# Side-chain edits in a nanobody directed at a heme-binding protein

The surface examined here lay on a heme-binding protein, or possibly one domain of it, where several helices met their adjoining loops and short stretches of strand. It mixed nonpolar side chains with acidic and basic ones. The binder was a 120-residue nanobody (VHH), numbered sequentially rather than by an antibody scheme.

Target sequence: MKLNLKTALKMIEAAEAKAEEIEVPMVITVLDGGGNLIAQHRMDDAIFASVDISLNKAYTSVSTKMPSHVIGEASQVDQPLFGINTTNNGRLVIFGGGFPVNDNKGNVIGAIGVSGGEVEDDMSCAEAGLEVLE

Starting nanobody: QVQLVESGGGLVQAGGSLRLSCAASGSDGPILIMGWYRQAPGKQREVVATSLNPDMTRYADSVKGRFTISRDNDKNTVDLQMNNLKPEDTADYYCRAWVEVTLRKPDKYWGQGTQVTVSS

Co-folded model of the target and the binder:
């Protein structure tokens, strides 16, 4: 199963709805299974640094097949992935807001990344996007 | 309720080889990270090798080129092939798994350990 544009836009719409509910403007990025951009929305007034950050949160998740907060926890100084954020030209993000998108067999077919507020708000918006697929 | 069971430890002569295996059971969610740690007498536990799913592995400098981690996601097993063993590799070896029970916070588990003794 491949993640297509129509589905990516539904995911982004759900993430935006959550962002509006919590009143935090976000940038939302959806990548396919190869890490290629499908769609990105920047909500009005979302900080522009989040354009790159949301993309790299999704990149982290599709490339490692894990949420970016798991990578973050595993990359602490005494943890097995310490230093991973220095690889891939610094594109691997070590804090939350990125999640893999799985098909019904558990294969990673893409990722969503959300950036614009506190990490917990970013994660809540990303989770809202994932719920479209349930 | 996840259980990790190691096997394959034992006594081996320097220069020899051993293969450790760890089987995970009872997981309610996907197993995210599997790996091997070791603890020598009087030393802190250290990471030996880590397997991210699927093609990303990392090794401690002291074992690079001698040890190989491999993972079978269908069986939820992780193996450590240890070649050209040295007395300094003598330790208790522990399997560890990071399991996603919820989207927010993985649970982390240890196995009971298996002893490797390398004699000169």
């Amino acid at each position: 199963m491949k993640l297509n544009l129509k589905t990516a836009l539904k995911m982004i719409e759900a993430a935006e709805a959550k962002a509006e509910e919590i009143e935090v403007p976000m940038v939302i990025t959806v990548l396919d299974g190869g890490g290629n951009l499908i769609a990105q929305h920047r909500m009005d007034d979302a900080i522009f640094a989040s354009v790159d950050i949301s993309l790299n949160k999704a990149y982290t998740s599709v490339s490692t097949k894990m949420p970016s907060h798991v990578i973050g926890e595993a990359s602490q100084v005494d943890q097995p992935l310490f230093g991973i954020n220095t690889t891939n030209n610094g594109r691997l993000v070590i804090f939350g807001g990125g999640f893999p998108v799985n098909d019904n067999k558990g294969n990673v077919i893409g990722a969503i990344g959300v950036s614009g507020g506190e990490v917990e708000d970013d994660m809540s918006c990303a989770e809202a996007g994932l719920e479209v697929l349930e | 309720q996840v259980q990790l069971v190691e096997s394959g430890g034992g006594l081996v002569q320097a220069g020899g080889s051993l293969r450790l295996s760890c089987a995970a059971s009872g997981s309610d969610g996907p197993i995210l990270i599997m790996g091997w740690y070791r603890q020598a007498p009087g030393k802190q536990r250290e990471v030996v090798a880590t397997s991210l799913n699927p093609d990303m592995t990392r090794y401690a400098d002291s074992v690079k080129g001698r040890f190989t981690i491999s993972r079978d996601n269908d069986k939820n097993t992780v193996d450590l092939q240890m070649n050209n063993l040295k007395p300094e590799d003598t330790a208790d070896y522990y399997c560890r798994a990071w399991v996603e029970v919820t989207l927010r916070k993985p649970d982390k588990y240890w196995g009971q350990g298996t002893q490797v003794t390398v004699s000169s």

All structures were models, and whether an edit strengthened, weakened or maintained binding was decided by computation, not by measurement. Each trial edited the best nanobody so far, called the template, and was compared with it. The first template was the starting sequence, which had no reliable modelled position on the target.

## The CDR2 and CDR3 loops

Trial 1 introduced Arg96Lys + Trp98Glu + Arg104Ile into CDR3, and the predicted effect was negative. Together the edits made the loop less positive and removed a large aromatic ring. Neither template nor variant docked convincingly, so no contacts could explain the result, and no single edit could be blamed.

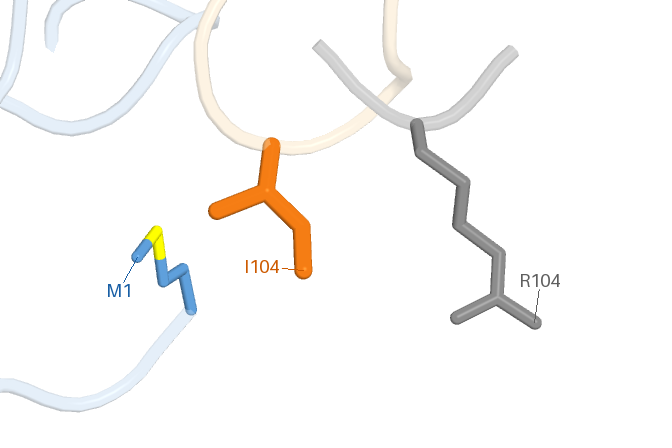
Arg104Ile near target Met1, with the old binder laid onto the new pose; in the close-ups the old side chain is gray, the new one orange and target residues blue. Each close-up shows one of several predicted models, with close polar atoms joined by dashes; only those that persist from model to model count as bonds in the text.

In trial 2, the CDR2 edit Leu52Tyr was predicted to be deleterious. It replaced an aliphatic side chain with a larger, more polar ring, but the binding mode remained undefined and offered no explanation.

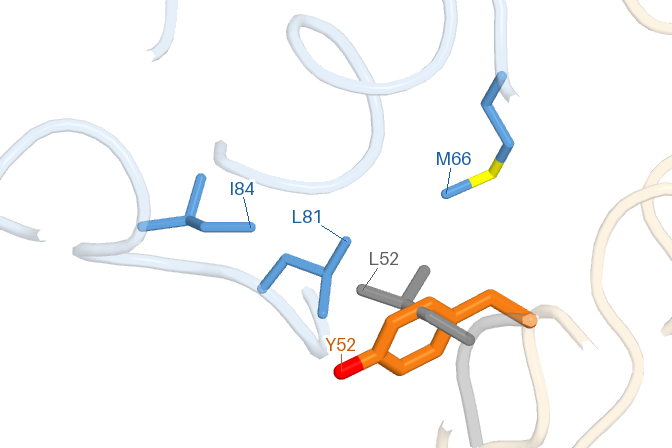
Leu52Tyr with target Met66, Leu81 and Ile84.

Arg104Phe, tested in CDR3 in trial 3, was expected to reduce affinity. This exchange of a positive charge for an aromatic ring again left the nanobody without a dependable placement. The starting sequence remained the template.

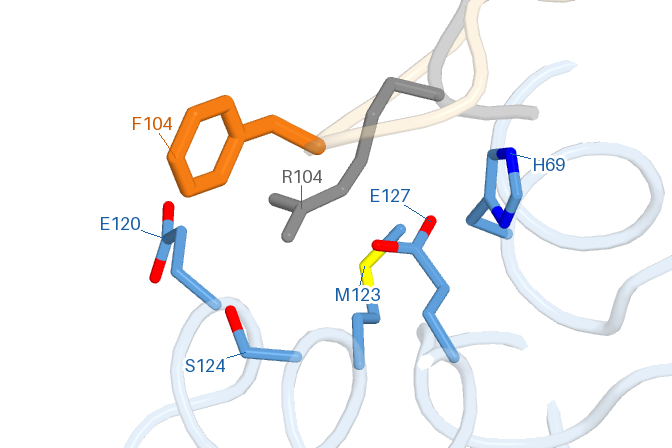
Arg104Phe with target His69, Glu120, Met123, Ser124 and Glu127.

## CDR1 and the neighbouring loops

Trial 4 combined Pro30Lys + Leu32Tyr in CDR1, and the variant was predicted to bind better. An interface could now be described. Binder Tyr32 lay against target Met66, Pro67 and Val70, a nonpolar patch where a loop entered a helix, while binder Lys30 only grazed target Lys65 and Asn102. A broad ring would suit such a patch, and removing the proline may have freed the CDR1 backbone, but this trial did not separate the two effects. Both edits were carried forward.

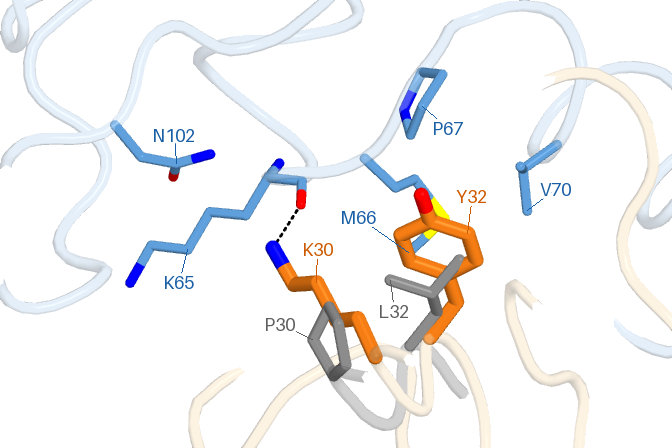
Pro30Lys + Leu32Tyr with target Lys65, Met66, Pro67, Val70 and Asn102.

In trial 5, the predicted effect of Lys105Gly in CDR3 was strongly negative. The lysine had made only glancing contact with target His69 and Glu73, yet the glycine variant could no longer be placed reliably. Such light contact hardly accounted for the loss. Glycine may have made the loop too flexible, or the positive charge may have been useful near the acidic Glu73. Lys105 was retained.

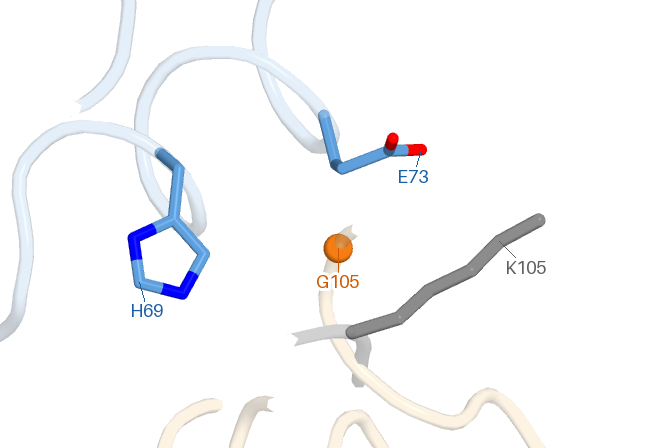
Lys105Gly with target His69 and Glu73.

Trial 6 applied Leu52Tyr to the current template, and the variant was predicted to bind much worse. Binder Leu52 had rested against target Leu81, whereas tyrosine left the complex without a credible arrangement. Together with trial 2, this suggested that the ring was too bulky or too polar for this CDR2 position, and the edit was again discarded.

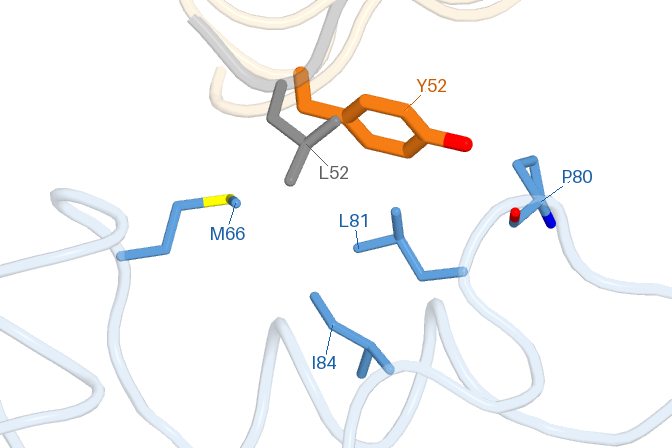
Leu52Tyr with target Met66, Pro80, Leu81 and Ile84.

## The target surface from Met66 to Glu73

Pro106Phe, the CDR3 edit of trial 7, was expected to enhance affinity greatly. The proline had touched target Val70 and Glu73, and phenylalanine kept these contacts while extending to His69. The neighbouring binder residues also shifted. Leu103 gained packing against target Leu130 but lost its backbone hydrogen bond to target His69. Arg104 gave up a hydrogen bond to target Ser124 and instead packed against that residue and target Phe99.

The ring probably covered the helix face more fully than proline could, and the release of proline's backbone constraint may have helped the loop settle. This variant became the template.

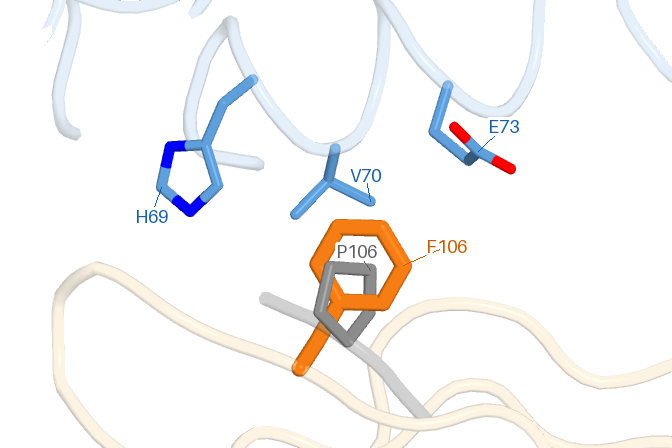
Pro106Phe with target His69, Val70 and Glu73.

Trial 8 made the CDR1 reversion Tyr32Leu, which was predicted to be deleterious. Leucine still reached target Met66 and Val70 but not Pro67. In CDR3, the hydrogen bonds lost in trial 7 returned, while binder Leu103 parted from target Phe99 and Glu127, and binder Trp98 from target Gln79. Because Lys30 stayed in place, this trial showed that tyrosine made its own contribution, plausibly by laying its flat ring against Pro67. Tyr32 was kept.

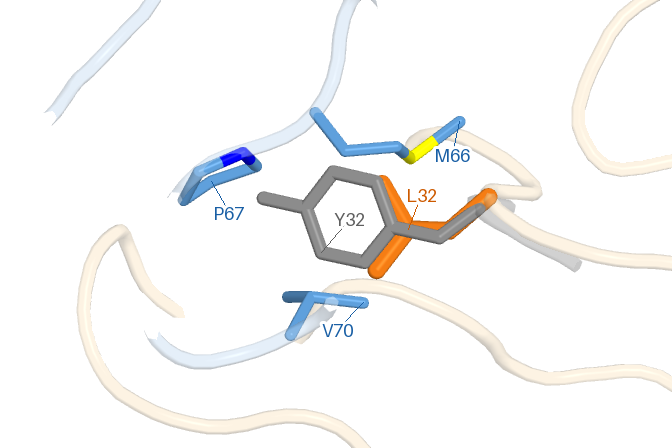
Tyr32Leu with target Met66, Pro67 and Val70.

## CDR2 and the target loop around Leu81

In trial 9, Leu52Ile was predicted to be beneficial. Leucine had by then contacted both target Met66 and Leu81, whereas isoleucine contacted only Leu81. Nearby, binder Asp55 formed a salt bridge with target Lys65, and binder Arg58 gained a hydrogen bond to the backbone of target Pro80. Binder Arg104 lost its packing on target Phe99 and its salt bridge with target Glu120.

The gain was therefore not explained by more contact at position 52 itself. Isoleucine branches closer to the backbone and may have seated CDR2 better, consistent with a site that accepted aliphatic side chains but not tyrosine. Ile52 entered the template.

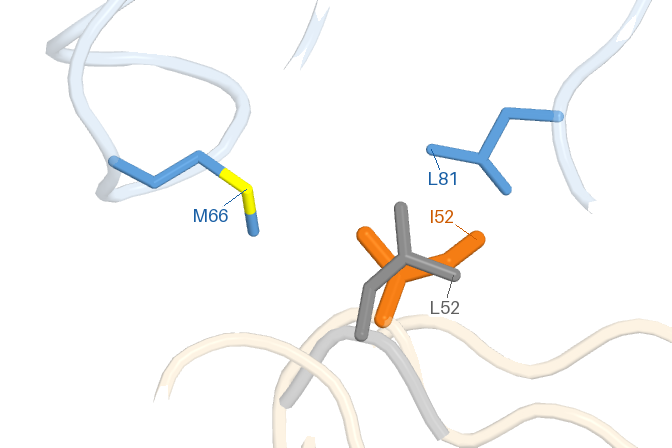
Leu52Ile with target Met66 and Leu81.

Trial 10 tested Arg58Met in CDR2, and the predicted effect was neutral. Arginine had hydrogen-bonded to the backbone of target Pro80 and Phe82 and packed against Leu81; methionine preserved only the packing. Elsewhere, binder Thr50 met target Leu81, binder Ile52 met target Thr64, and binder Asn53 hydrogen-bonded to the backbone of target Ser63. These gains may have offset the lost bonds. The template kept Arg58.

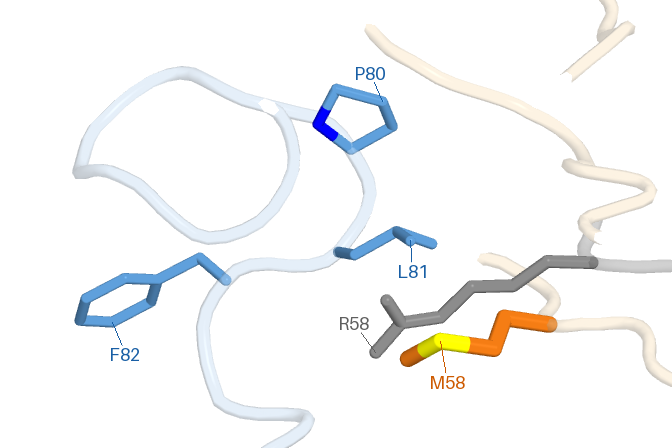
Arg58Met with target Pro80, Leu81 and Phe82.

## CDR3 along the Glu73 helix

With Phe106Tyr in trial 11, the nanobody was predicted to bind about as well as the template. The ring still covered target His69, Val70 and Glu73, and its hydroxyl added a hydrogen bond to Glu73. Binder Arg104 regained its salt bridge with target Glu120, and binder Ile52 touched target Thr64. Against this, binder Asn53 lost a hydrogen bond to the backbone of target Thr64, binder Asp55 its salt bridge with target Lys65, and binder Trp98 its packing on target Pro80. The shared ring appeared to matter more than the hydroxyl, and Phe106 stayed.

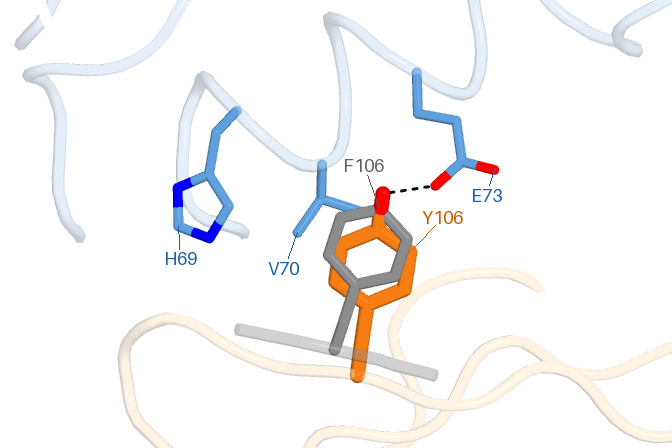
Phe106Tyr with target His69, Val70 and Glu73.

Trp98Ile was tested in trial 12 and was expected to reduce affinity sharply. The tryptophan had spanned target Glu73 and Ala74 on the helix and Gln79 and Pro80 in the following loop. With isoleucine, no well-defined complex remained. The smaller side chain probably could not bridge the two elements as the indole had. Trial 1 had also removed this tryptophan and fared worse, though alongside other edits. Trp98 was retained.

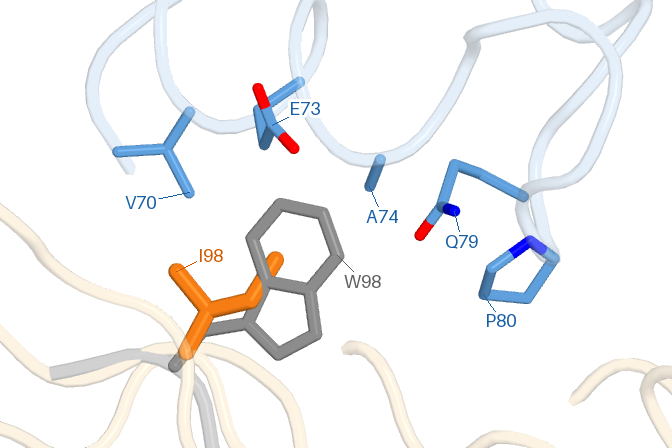
Trp98Ile with target Val70, Glu73, Ala74, Gln79 and Pro80.

In trial 13, Phe106Asp was predicted to be highly deleterious. The ring's packing on target His69, Val70 and Glu73 disappeared, and the new carboxylate sat close to that of Glu73. Binder Leu103 also lost contact with target Leu130. Charge repulsion likely compounded the loss of nonpolar cover, and the template was unchanged.

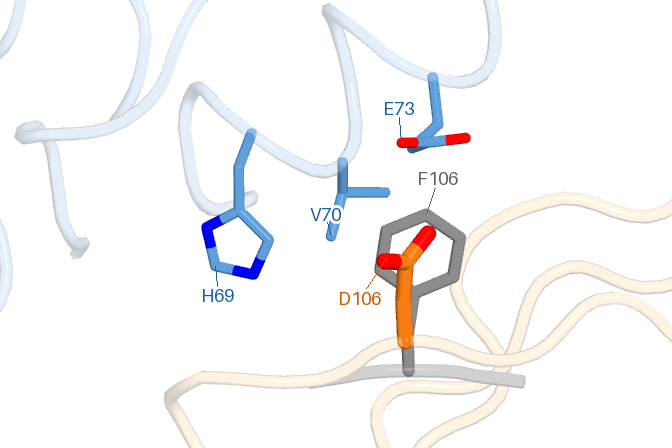
Phe106Asp with target His69, Val70 and Glu73.

## Contacts across the three CDRs

Trial 14 joined Ile33Leu + Arg58Met + Phe106Tyr, one edit in each CDR, and the predicted effect was positive. Binder Ile33 had contacted target Met66, and leucine reached Leu81 as well. Met58 gave up the arginine's hydrogen bonds to the target backbone but packed against target Leu81 and Ile84. Tyr106 lay on target Val70 and Glu73 and hydrogen-bonded to the latter, although it no longer packed on His69. Binder Val47, a framework residue, met target Pro80, while binder Thr50 and Ile52 met target Leu81 and Thr64, respectively. The salt bridge from binder Asp55 to target Lys65 was lost.

A more complete nonpolar enclosure of Leu81 was a plausible cause. Arg58Met and Phe106Tyr had each been neutral on the same template, but Ile33Leu was never tested alone, so its effect could not be distinguished from cooperation among the edits. All three were carried forward.

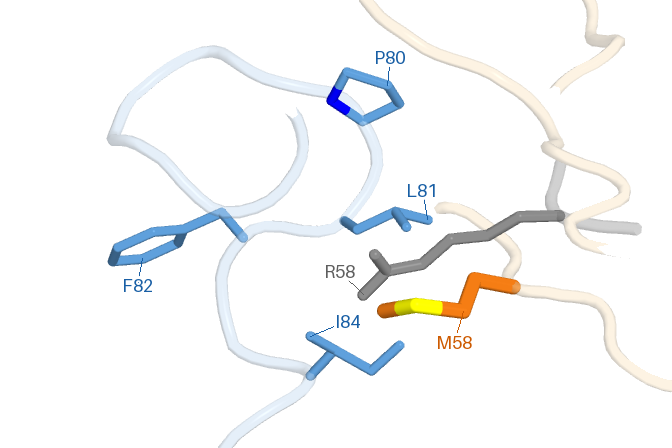
Arg58Met with target Pro80, Leu81, Phe82 and Ile84.

## CDR3 positions 99 to 106

Trial 15 introduced Tyr106Arg, and the variant was predicted to bind far worse. Tyrosine had packed on target Val70 and Glu73 and hydrogen-bonded to the glutamate. Arginine could in principle have paired with that acid, but the model no longer settled on a binding mode. Opposite charge was apparently no substitute for the ring, and Tyr106 remained.

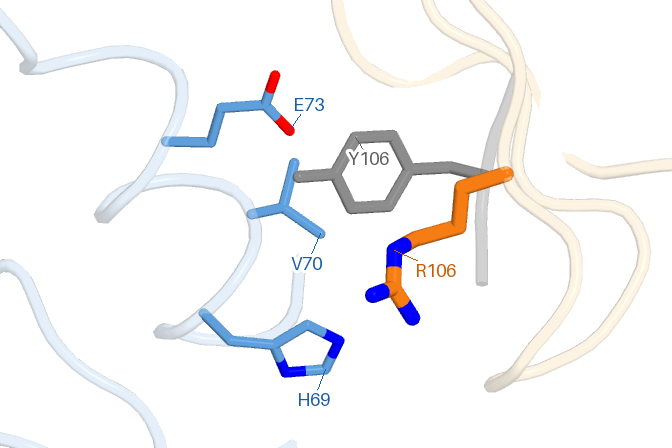
Tyr106Arg with target His69, Val70 and Glu73, the variant laid onto the earlier design's pose.

Val99Ile + Thr102Asn, the edits of trial 16, were together predicted to be neutral. Neither binder position made persistent contact with the target before or after, which probably explained the tolerance. Binder Asn53 lost its hydrogen bond to the backbone of target Thr64 without evident cost. The edits were not adopted.

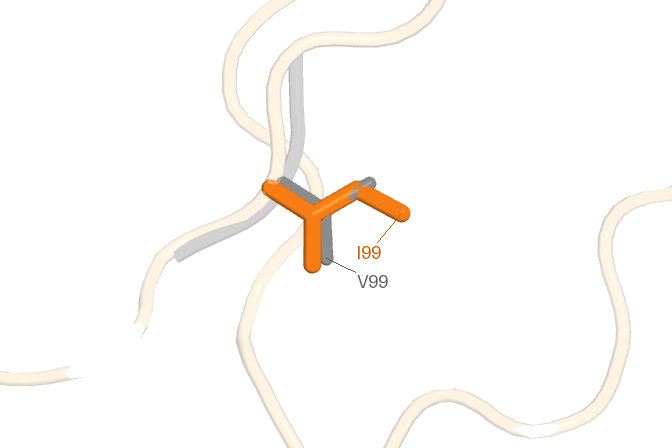
Val99Ile, with no target residue close enough to be drawn.

In trial 17, Tyr106Ile was expected to reduce affinity substantially. Isoleucine still touched target Val70 and Glu73 but could not hydrogen-bond to the glutamate. Binder Lys30 and Asn53 lost hydrogen bonds to the backbone of target Lys65 and Ser63, respectively, and binder Thr50 left target Leu81. Binder Asp55 regained its salt bridge with target Lys65 and binder Trp98 touched target Gln79, but these did not compensate. Phenylalanine had matched tyrosine without a hydroxyl, so the missing flat ring was a likelier cause than the missing bond to Glu73. The edit was discarded.

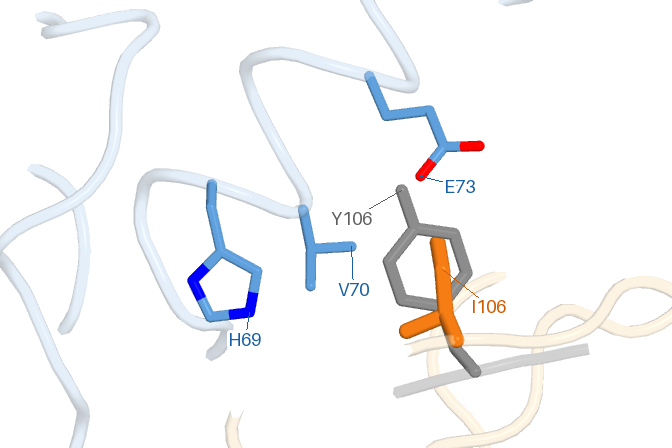
Tyr106Ile with target His69, Val70 and Glu73.

## The resulting interface

The best design overall was that of trial 14, which differed from the start by Pro30Lys + Leu32Tyr + Ile33Leu + Leu52Ile + Arg58Met + Pro106Tyr. It was predicted to bind far better than the starting nanobody, and its interface was modelled with confidence.

Final nanobody: QVQLVESGGGLVQAGGSLRLSCAASGSDGKIYLMGWYRQAPGKQREVVATSINPDMTMYADSVKGRFTISRDNDKNTVDLQMNNLKPEDTADYYCRAWVEVTLRKYDKYWGQGTQVTVSS

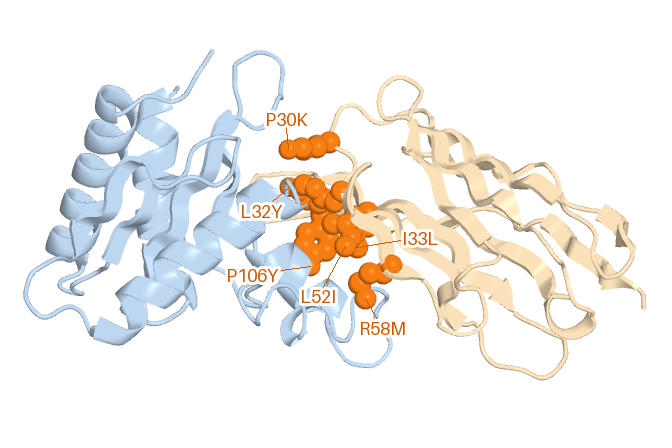
The whole final complex, with the target in pale blue, the binder in pale orange and the side chains that differ from the start as orange spheres.

The predictions favored aromatic side chains at three binder positions: tyrosine at 32 over target Met66, Pro67 and Val70, tryptophan at 98 between the target's Glu73 helix and Pro80, and phenylalanine or tyrosine at 106 on target Val70 and Glu73. Around target Leu81 they favored nonpolar, nonaromatic side chains, namely isoleucine at binder position 52 and, as part of a combination, leucine at 33 and methionine at 58.

Other binder residues completed the modelled interface, although their individual contributions were not established. Lys30 and Asn53 hydrogen-bonded to the target backbone from Ser63 to Lys65, and Leu103 packed on target Phe99 and Leu130. Positive side chains met the target's acids, with Arg104 forming salt bridges to Glu120 and Glu127, and Lys108 to Glu73.

The predictions argued against tyrosine at binder position 52, glycine at 105, and aliphatic replacements for the rings at 32, 98 and 106. They also disfavored a charge of either sign at 106, where this target was best served by a flat aromatic ring.